# Shaping a nanobody against a RelE/ParE family toxin

A tyrosine projects from one of the target's helices, offering both an aromatic ring and a hydroxyl group, with hydrophobic side chains nearby and charged ones farther out. The target is a type II toxin-antitoxin system toxin of the RelE/ParE family, from Pasteurellaceae, and the sequence may be a single domain of it.

Target sequence: MRIFKTKAFNKFAQKNHILDSELLEAVVRAEQGLIDTDLGGAIIKQRIAREGQGRSGGFRSFIFYRINENSYFVAGISKNARNNISAQELAALKKLAKAYAALTPQQIELQIQNRLFIEVLPEGKHE

The binder is a nanobody of 113 residues, with three binding loops, CDR1 to CDR3, on a framework.

Starting design: QVQLQESGGGLVQAGGSLRLSCAASGNDDGDDFMGWYRQAPGKEREFVAAIAESGITAYADSVKGRFTISRDNAKNTVYLQMNSLKPEDTAVYYCASGFFDYWGQGTQVTVSS

Folding the sequences together gives this model.
Amino acid sequence: MRIFKTKAFNKFAQKNHILDSELLEAVVRAEQGLIDTDLGGAIIKQRIAREGQGRSGGFRSFIFYRINENSYFVAGISKNARNNISAQELAALKKLAKAYAALTPQQIELQIQNRLFIEVLPEGKHE
Amino acid sequence: QVQLQESGGGLVQAGGSLRLSCAASGNDDGDDFMGWYRQAPGKEREFVAAIAESGITAYADSVKGRFTISRDNAKNTVYLQMNSLKPEDTAVYYCASGFFDYWGQGTQVTVSS
Repeated sequence: MRIFKTKAFNKFAQKNHILDSELLEAVVRAEQGLIDTDLGGAIIKQRIAREGQGRSGGFRSFIFYRINENSYFVAGISKNARNNISAQELAALKKLAKAYAALTPQQIELQIQNRLFIEVLPEGKHE
Repeated sequence: QVQLQESGGGLVQAGGSLRLSCAASGNDDGDDFMGWYRQAPGKEREFVAAIAESGITAYADSVKGRFTISRDNAKNTVYLQMNSLKPEDTAVYYCASGFFDYWGQGTQVTVSS
């Protein structure tokens, strides 16, 4: 499975000092069947565990989860944000997740080249 | 804080076109998605269209093929081109950002028969 941050989520993560290792851990929990909120339509809401604080002390993220062997961190939620998403907001997310499912591998690579998708990788191990 | 300012609403005859704009300002990083929602009198607010920073788009079924969402990332501005307008499209149109945490004040679109 490849895991991406959108450019906007990457800025959120940097602003809030959220590490790629913490994002990877959230997806590893999901792969083990430990999903905090399953919203349907390949969308999950997952708490991001912070070093020394656990899941309850951290941020939350909406993730387009397991779309064609890819997962995408698409929006961050601060701990002070509202906990519920409206039916209309969820409908919008499901439409967007469907659009992500229609991306070809070539379109995904173009997004990476343009730094619109940033890959989440295990600690320091590439090329 | 993000502030959203809609513009471009007005009165138009059925079959006509309008182009809405939403300028975002502020120091927030924002989320990936900006979008348009609308609310007719006595109805719940409904999704119209959304666009990712990457240009990936999604539309409500009721507007697909008639409306086109686009964005200018350098200006942090989102546009909604509305063609083949119908009286059923009459509503206040709201821009949203920050994964629906930030909303504009709305712009009125009125489509007369």

Numbering is sequential along each chain and follows no antibody scheme. All structures and binding outcomes here are computed predictions, not experimental measurements. Each trial alters the working design, the best one so far, and is compared with it.

## The loops along the helix face

Trial 1 makes D32E in CDR1 and F99L in CDR3, and predicted binding is improved. Asp32 rests against the target's Ala8, whereas the longer Glu32 reaches Thr6 and hydrogen-bonds to the target's Tyr100. Leu99 keeps the phenylalanine's hydrophobic partners, the target's Phe62, Ala75 and Leu93. The added reach is a plausible cause, though the changes are not tested separately. Both enter the working design.

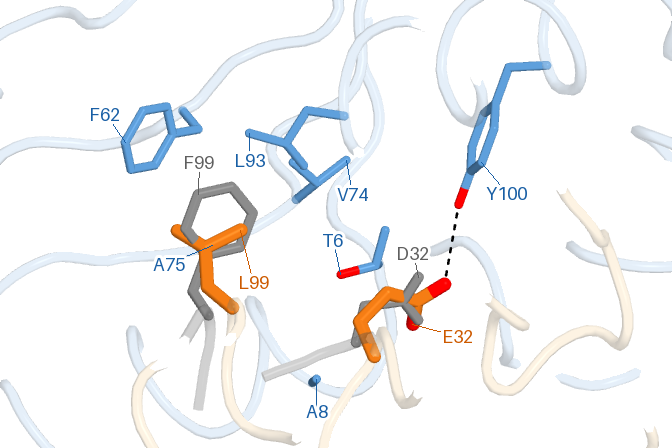
D32E and F99L near the target's Thr6, Phe62, Leu93 and Tyr100, with old side chains gray, new ones orange and target residues blue. In every panel, a dashed line is a polar contact in that particular model; some don't hold up in repeat predictions, and the text doesn't count them.

With A58Y in CDR2, trial 2 is predicted to bind far worse. Ala58 lies against the target's Lys95 and Leu96, while the tyrosine meets Ala92 and Lys95. The binder's Tyr37, Phe47 and Ala50 all lose contacts, suggesting that the ring pries the surfaces apart.

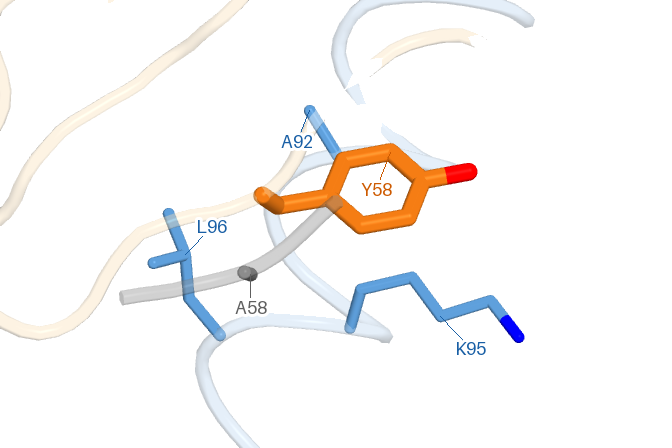
A58Y with the target's Ala92, Lys95 and Leu96.

Trial 3 pairs S54R in CDR2 with F100L in CDR3, and predicted binding is greatly reduced. Arg54 adds the target's Gln111 and Asn114 to the serine's contact with Leu116. Leu100 stays with the target's Glu89, gaining a backbone hydrogen bond, but gives up Ala92 and Leu93. That lost hydrophobic cover may matter, although either change could be responsible.

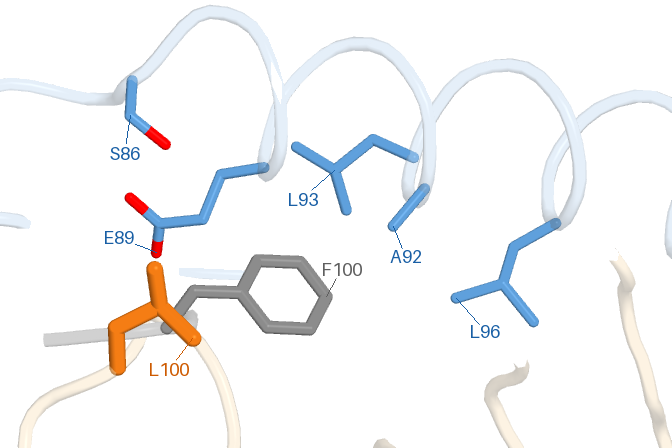
F100L with the target's Glu89, Ala92 and Leu93.

In trial 4, D28Y in CDR1 and A50F in CDR2 reduce predicted binding. Neither residue at position 28 touches the target consistently, and Phe50 meets the target's Leu96 just as alanine does. Crowding is possible, but the contacts do not explain the loss.

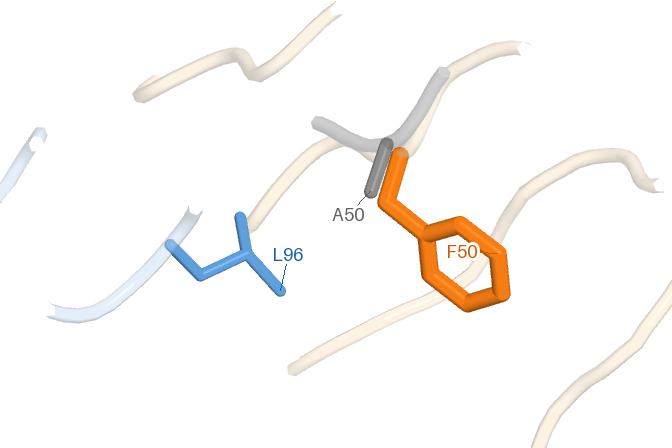
A50F with the target's Leu96.

## The edge around the target's Thr6 and Lys7

Trial 5 reverses a charge in CDR2 with E53K, and the design is predicted to bind better. The salt bridge to the target's Lys7 disappears, but Lys53 lies against both Lys7 and Ala8. The binder's Glu32 trades its hydrogen bond to the target's Tyr100 for one to the Ala8 backbone, and the binder's Phe100 reaches Leu96. An exposed salt bridge is often worth little, and this rearrangement seems to outweigh it. The working design takes E53K.

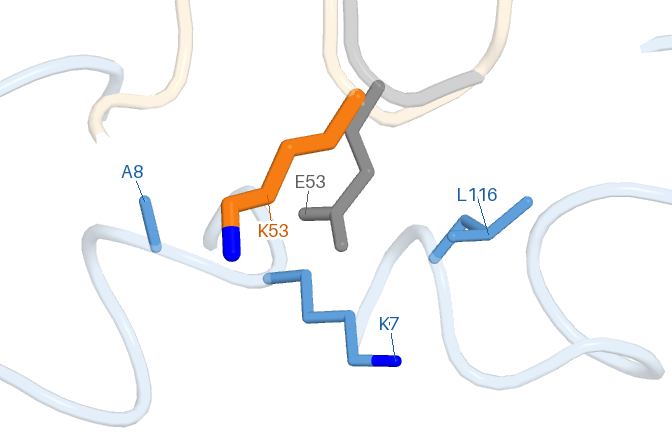
E53K with the target's Lys7, Ala8 and Leu116.

E32S alone, in trial 6, sharply reduces predicted binding. Glu32 hydrogen-bonds to the target's Thr6 and to the backbone of Ala8, whereas with serine the model cannot place the binder reliably. The short side chain probably cannot reach these anchor points.

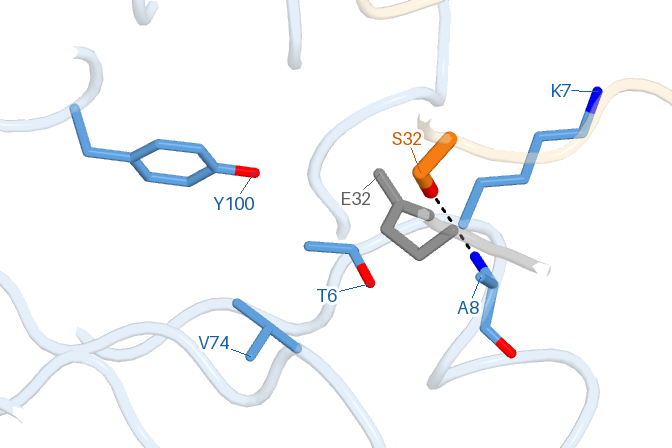
E32S with the target's Thr6, Lys7 and Ala8.

Trial 7 makes T57L in CDR2, leaving predicted binding essentially unchanged. Threonine grazes the target's Ala99, and leucine only brushes Leu96 and Ala99, so the extra hydrophobic surface probably goes unburied. Hydrogen bonds appear elsewhere, to the target's Gln88 and Gln111, without clear benefit. Thr57 stays.

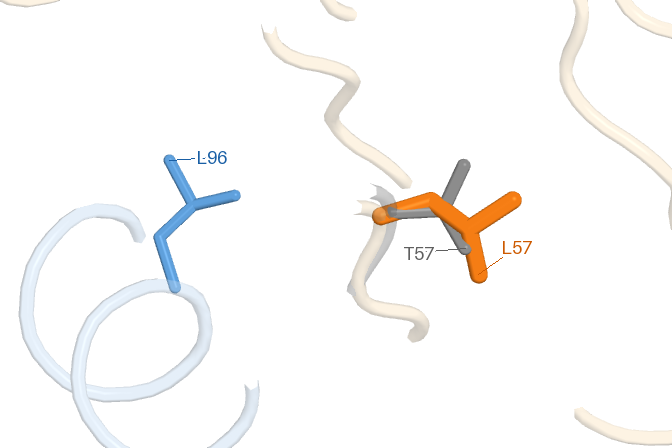
T57L with the target's Leu96.

The design in trial 8, carrying E32N and L99M, is predicted to bind much worse. Asn32 still touches the target's Thr6 and Ala8 but hydrogen-bonds to neither. Met99 keeps most of the leucine's partners, losing the target's Ile77. The missing bonds fit the serine result, though methionine may share the blame.

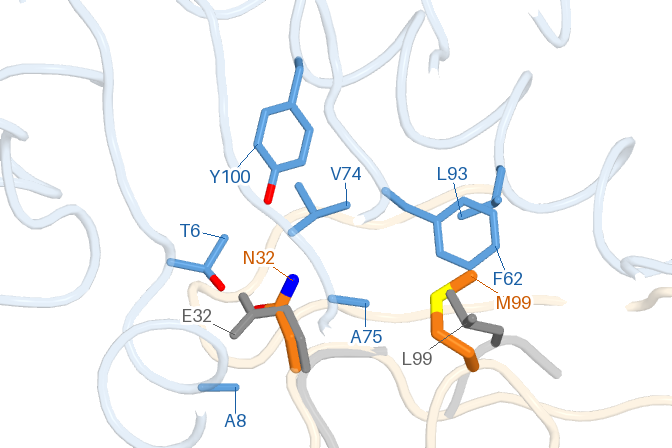
E32N and L99M with the target's Thr6, Ala8, Phe62 and Leu93.

Trial 9 combines E32G with F100Y, and predicted binding falls steeply. No dependable arrangement of the complex emerges. Glycine removes the carboxylate that holds the target's Thr6 and Ala8, while tyrosine adds a hydroxyl to a ring lying against Ala92, Leu93 and Leu96. Since shortening residue 32 can unsettle the complex by itself, the tyrosine cannot be judged.

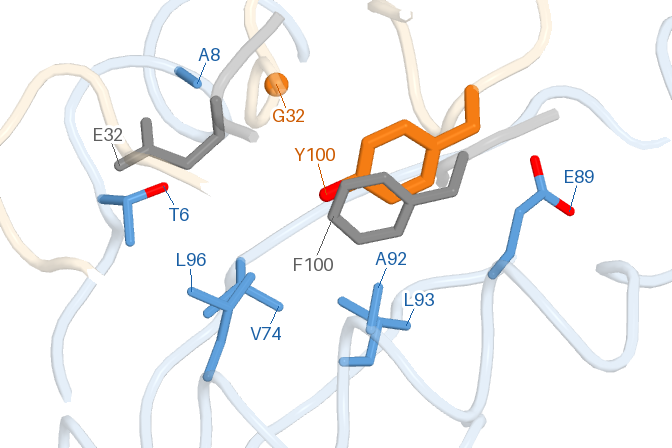
E32G and F100Y with the target's Thr6, Ala8, Leu93 and Leu96.

## The hydrophobic centre and its CDR2 border

Trial 10 introduces D31I in CDR1 and G98I in CDR3, and predicted binding is improved. Residue 31 only skims the target's Ala8, before and after. Gly98 has no lasting contact, but Ile98 settles against the target's Ala92 and Leu93. The binder's Phe33 gains the target's Tyr100, and Leu99 exchanges Ala75 for Ile85 and a backbone hydrogen bond to Glu89. Fuller hydrophobic packing may outweigh the polar contacts lost at the target's Lys11 and Gln88, though neither change is isolated. Both are carried forward.

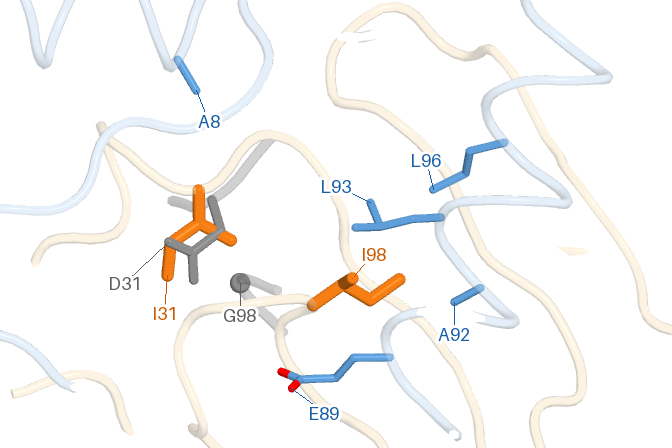
D31I and G98I with the target's Ala8, Ala92 and Leu93.

With S54H and A58E, trial 11 is predicted to bind worse. His54 goes beyond the serine's contact with the target's Leu116, reaching Phe117 and hydrogen-bonding to Tyr100 and Gln111. Glu58 adds the target's Ala99, but the binder's Asp61 loses its salt bridge to Lys95, and its Asp101 approaches the like-charged Glu89. These electrostatic costs may exceed the gains.

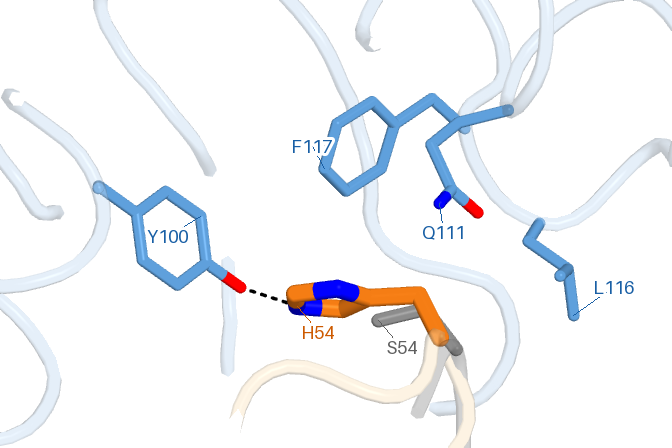
S54H with the target's Tyr100, Gln111, Leu116 and Phe117.

Trial 12 joins F33L in CDR1 to A58E, and predicted binding is greatly reduced. Phe33 spans the target's Phe64, Val74, Leu93, Leu96 and Tyr100, while leucine retains only Leu96. Glu58 keeps the alanine's partners, but the same salt bridge breaks and the same like charges meet. The steeper drop suggests an added cost from losing the ring, though this is not a clean comparison.

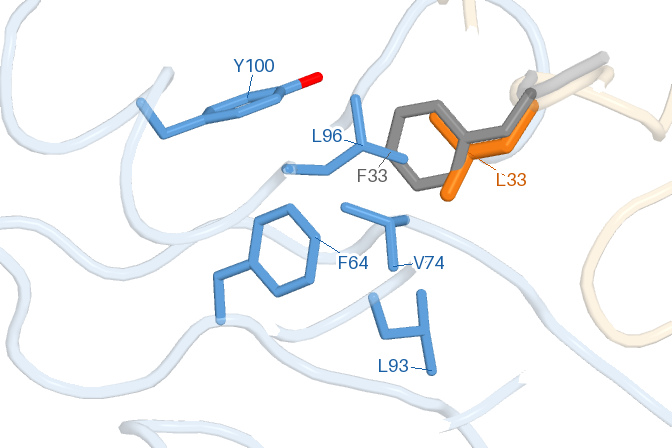
F33L with the target's Phe64, Val74, Leu93, Leu96 and Tyr100.

F33M and S54Y together, in trial 13, give a design predicted to bind far worse. Met33 holds the target's Val74, Leu93 and Leu96 but misses the aromatic Phe64 and Tyr100. Tyr54 keeps Leu116 and hydrogen-bonds to the target's Lys7, while the binder's Lys53 leaves Ala8. A flexible chain seems a poor substitute for the ring, although Tyr54 may contribute.

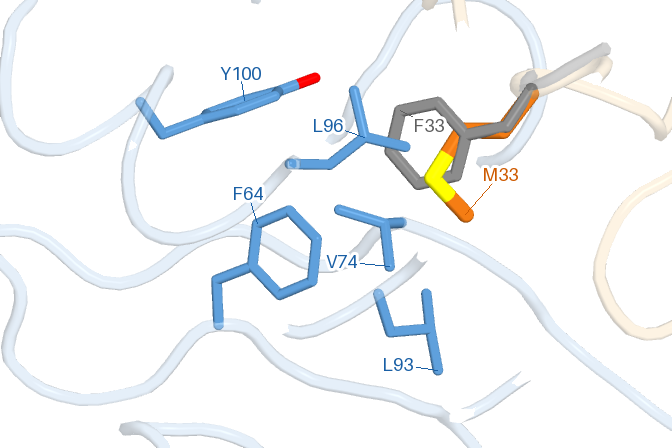
F33M with the target's Phe64, Val74, Leu96 and Tyr100.

Trial 14 makes the single CDR2 change A52I, and predicted binding drops sharply. Alanine sits at the fringe of the target's Tyr100, and isoleucine presses against it. The binder's Phe33 then loses that tyrosine, and its Ile56 loses Phe117. The new contact apparently displaces more useful ones.

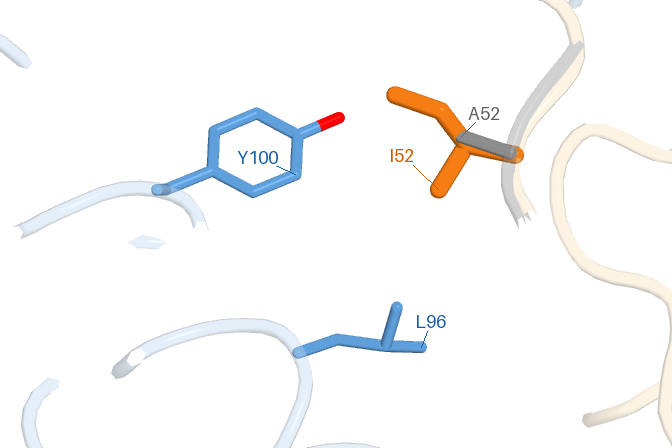
A52I with the target's Leu96 and Tyr100.

In trial 15, A50I reduces predicted binding. Isoleucine adds the target's Ala92 to the alanine's contact with Leu96. Despite some gains nearby, the binder's Ile98 loses Ala92 and its Phe33 loses the target's Tyr100. Together with the earlier phenylalanine, this suggests little spare room at position 50.

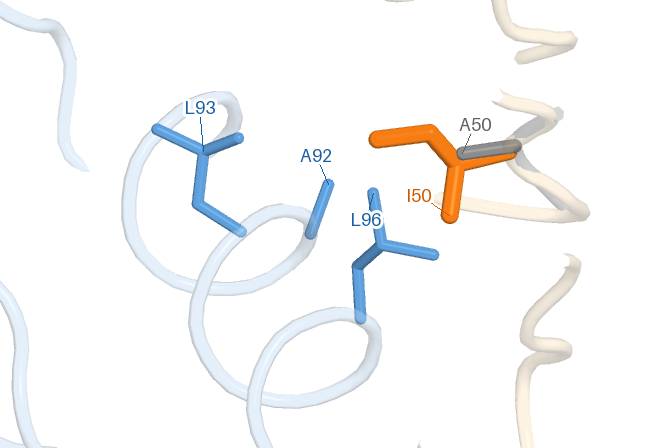
A50I with the target's Ala92, Leu93 and Leu96.

Trial 16 trims side chains with I56G in CDR2 and L99A, and the design is predicted to bind much worse. Ile56 covers the target's Tyr100, Leu103 and Phe117, whereas glycine merely grazes Leu96. Ala99 keeps the target's Phe62 and the backbone bond to Glu89 but loses Ile85 and Leu93. Both changes probably leave hydrophobic surface uncovered.

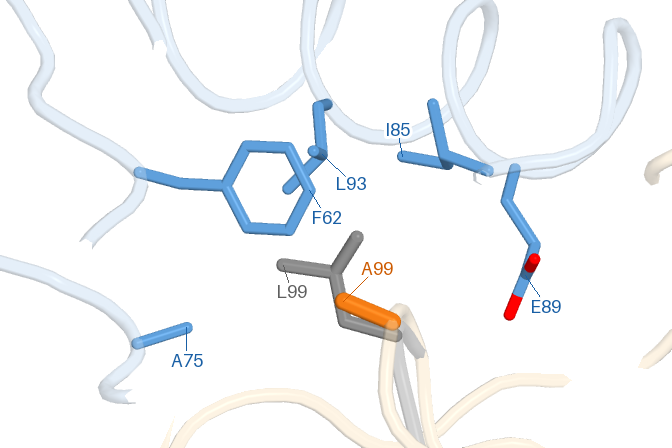
L99A with the target's Phe62, Ile85, Glu89 and Leu93.

## The flanks near the target's Glu89 and Phe117

With S54A and the CDR3 change D101S, trial 17 shows no real shift in predicted binding. Ala54 keeps the target's Leu116 and gains a backbone hydrogen bond to Gln111. Asp101 lightly touches the target's Arg82 and Glu89, and serine only Glu89. Neither the hydroxyl at 54 nor the charge at 101 looks essential, and the working design stays as it is.

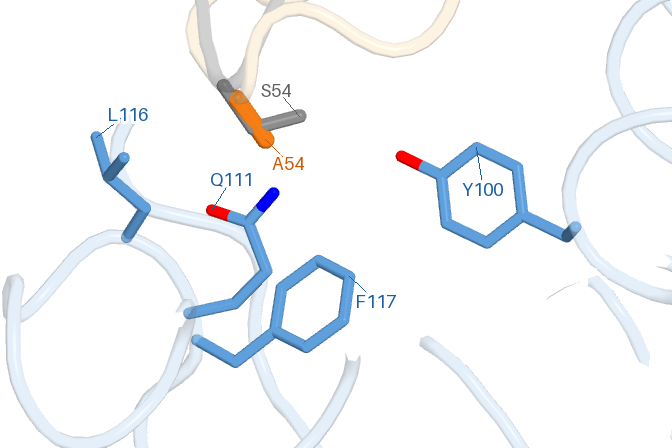
S54A with the target's Gln111, Leu116 and Phe117.

Trial 18 makes E32R and D101N, and predicted binding is severely reduced. The model finds no trustworthy placement for the binder. Arginine has length, but it donates hydrogen bonds where glutamate accepts them from the target's Thr6 and Ala8. It is the likelier cause, since Asp101 makes only glancing contact.

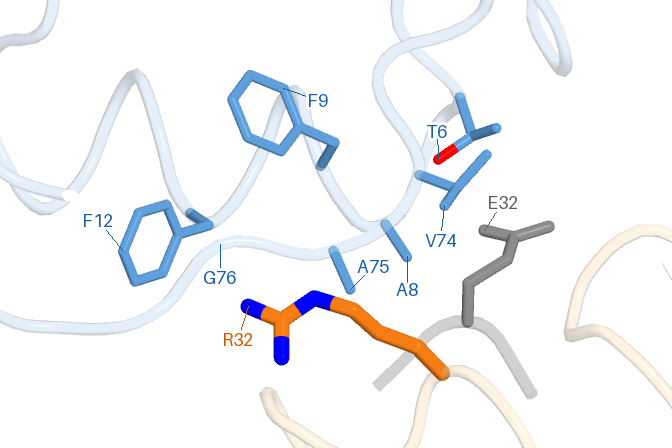
E32R with the target's Thr6, Ala8 and Val74.

I56F and L99G, in trial 19, yield a design predicted to bind far worse. Phe56 keeps the isoleucine's partners and adds the target's Gln111. Gly99 retains the backbone bond to the target's Glu89 but abandons Phe62, Ile85 and Leu93. That emptied pocket is a plausible cause, although the effect of Phe56 alone is unknown.

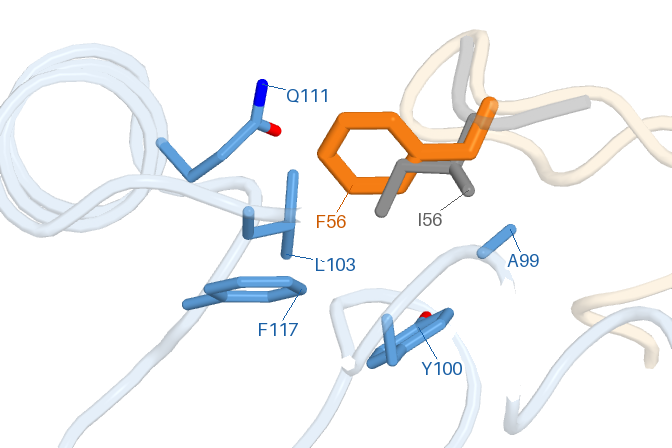
I56F with the target's Tyr100, Leu103, Gln111 and Phe117.

## The interface as a whole

The best design comes from trial 10 and carries D31I, D32E, E53K, G98I and F99L. It is predicted to bind far better than the starting design, with a confidently modelled interface.

Final design: QVQLQESGGGLVQAGGSLRLSCAASGNDDGIEFMGWYRQAPGKEREFVAAIAKSGITAYADSVKGRFTISRDNAKNTVYLQMNSLKPEDTAVYYCASILFDYWGQGTQVTVSS

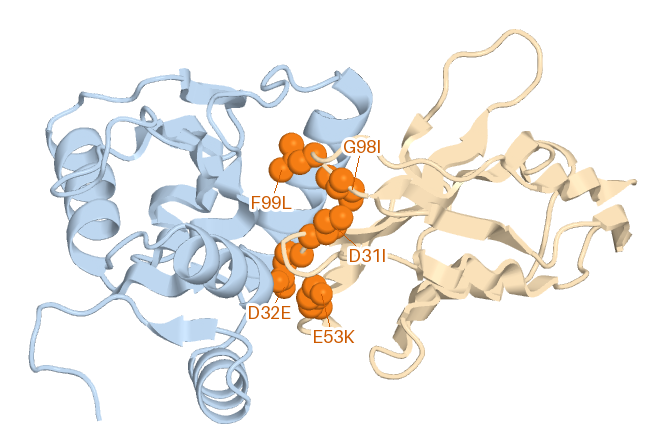
The whole final complex, with the target pale blue, the binder pale orange and side chains that differ from the start as orange spheres.

The predictions favor broad hydrophobic cover at the centre. The binder's Phe33 supplies an aromatic ring among the target's Phe64, Val74, Leu93, Leu96 and Tyr100. Its Ile98 and Leu99 cover the target's Ala92, Leu93, Phe62 and Ile85, and its Ile56 lies over Tyr100, Leu103 and Phe117. Phenylalanine remains the best-supported choice at binder position 100, though alternatives appear only in combinations.

At the edges, the predictions favor glutamate at binder position 32, with the reach to accept hydrogen bonds from the target's Thr6 and Ala8. They prefer lysine to glutamate at 53, and the better designs preserve the salt bridge from the binder's Asp61 to the target's Lys95. Binder positions 57 and 101 appear more forgiving.

The predictions favor keeping alanine at binder positions 50, 52 and 58 and, less certainly, a small residue at 54. They argue against shrinking the hydrophobic anchors, replacing Glu32, or adding bulk that wins a contact by displacing its neighbours.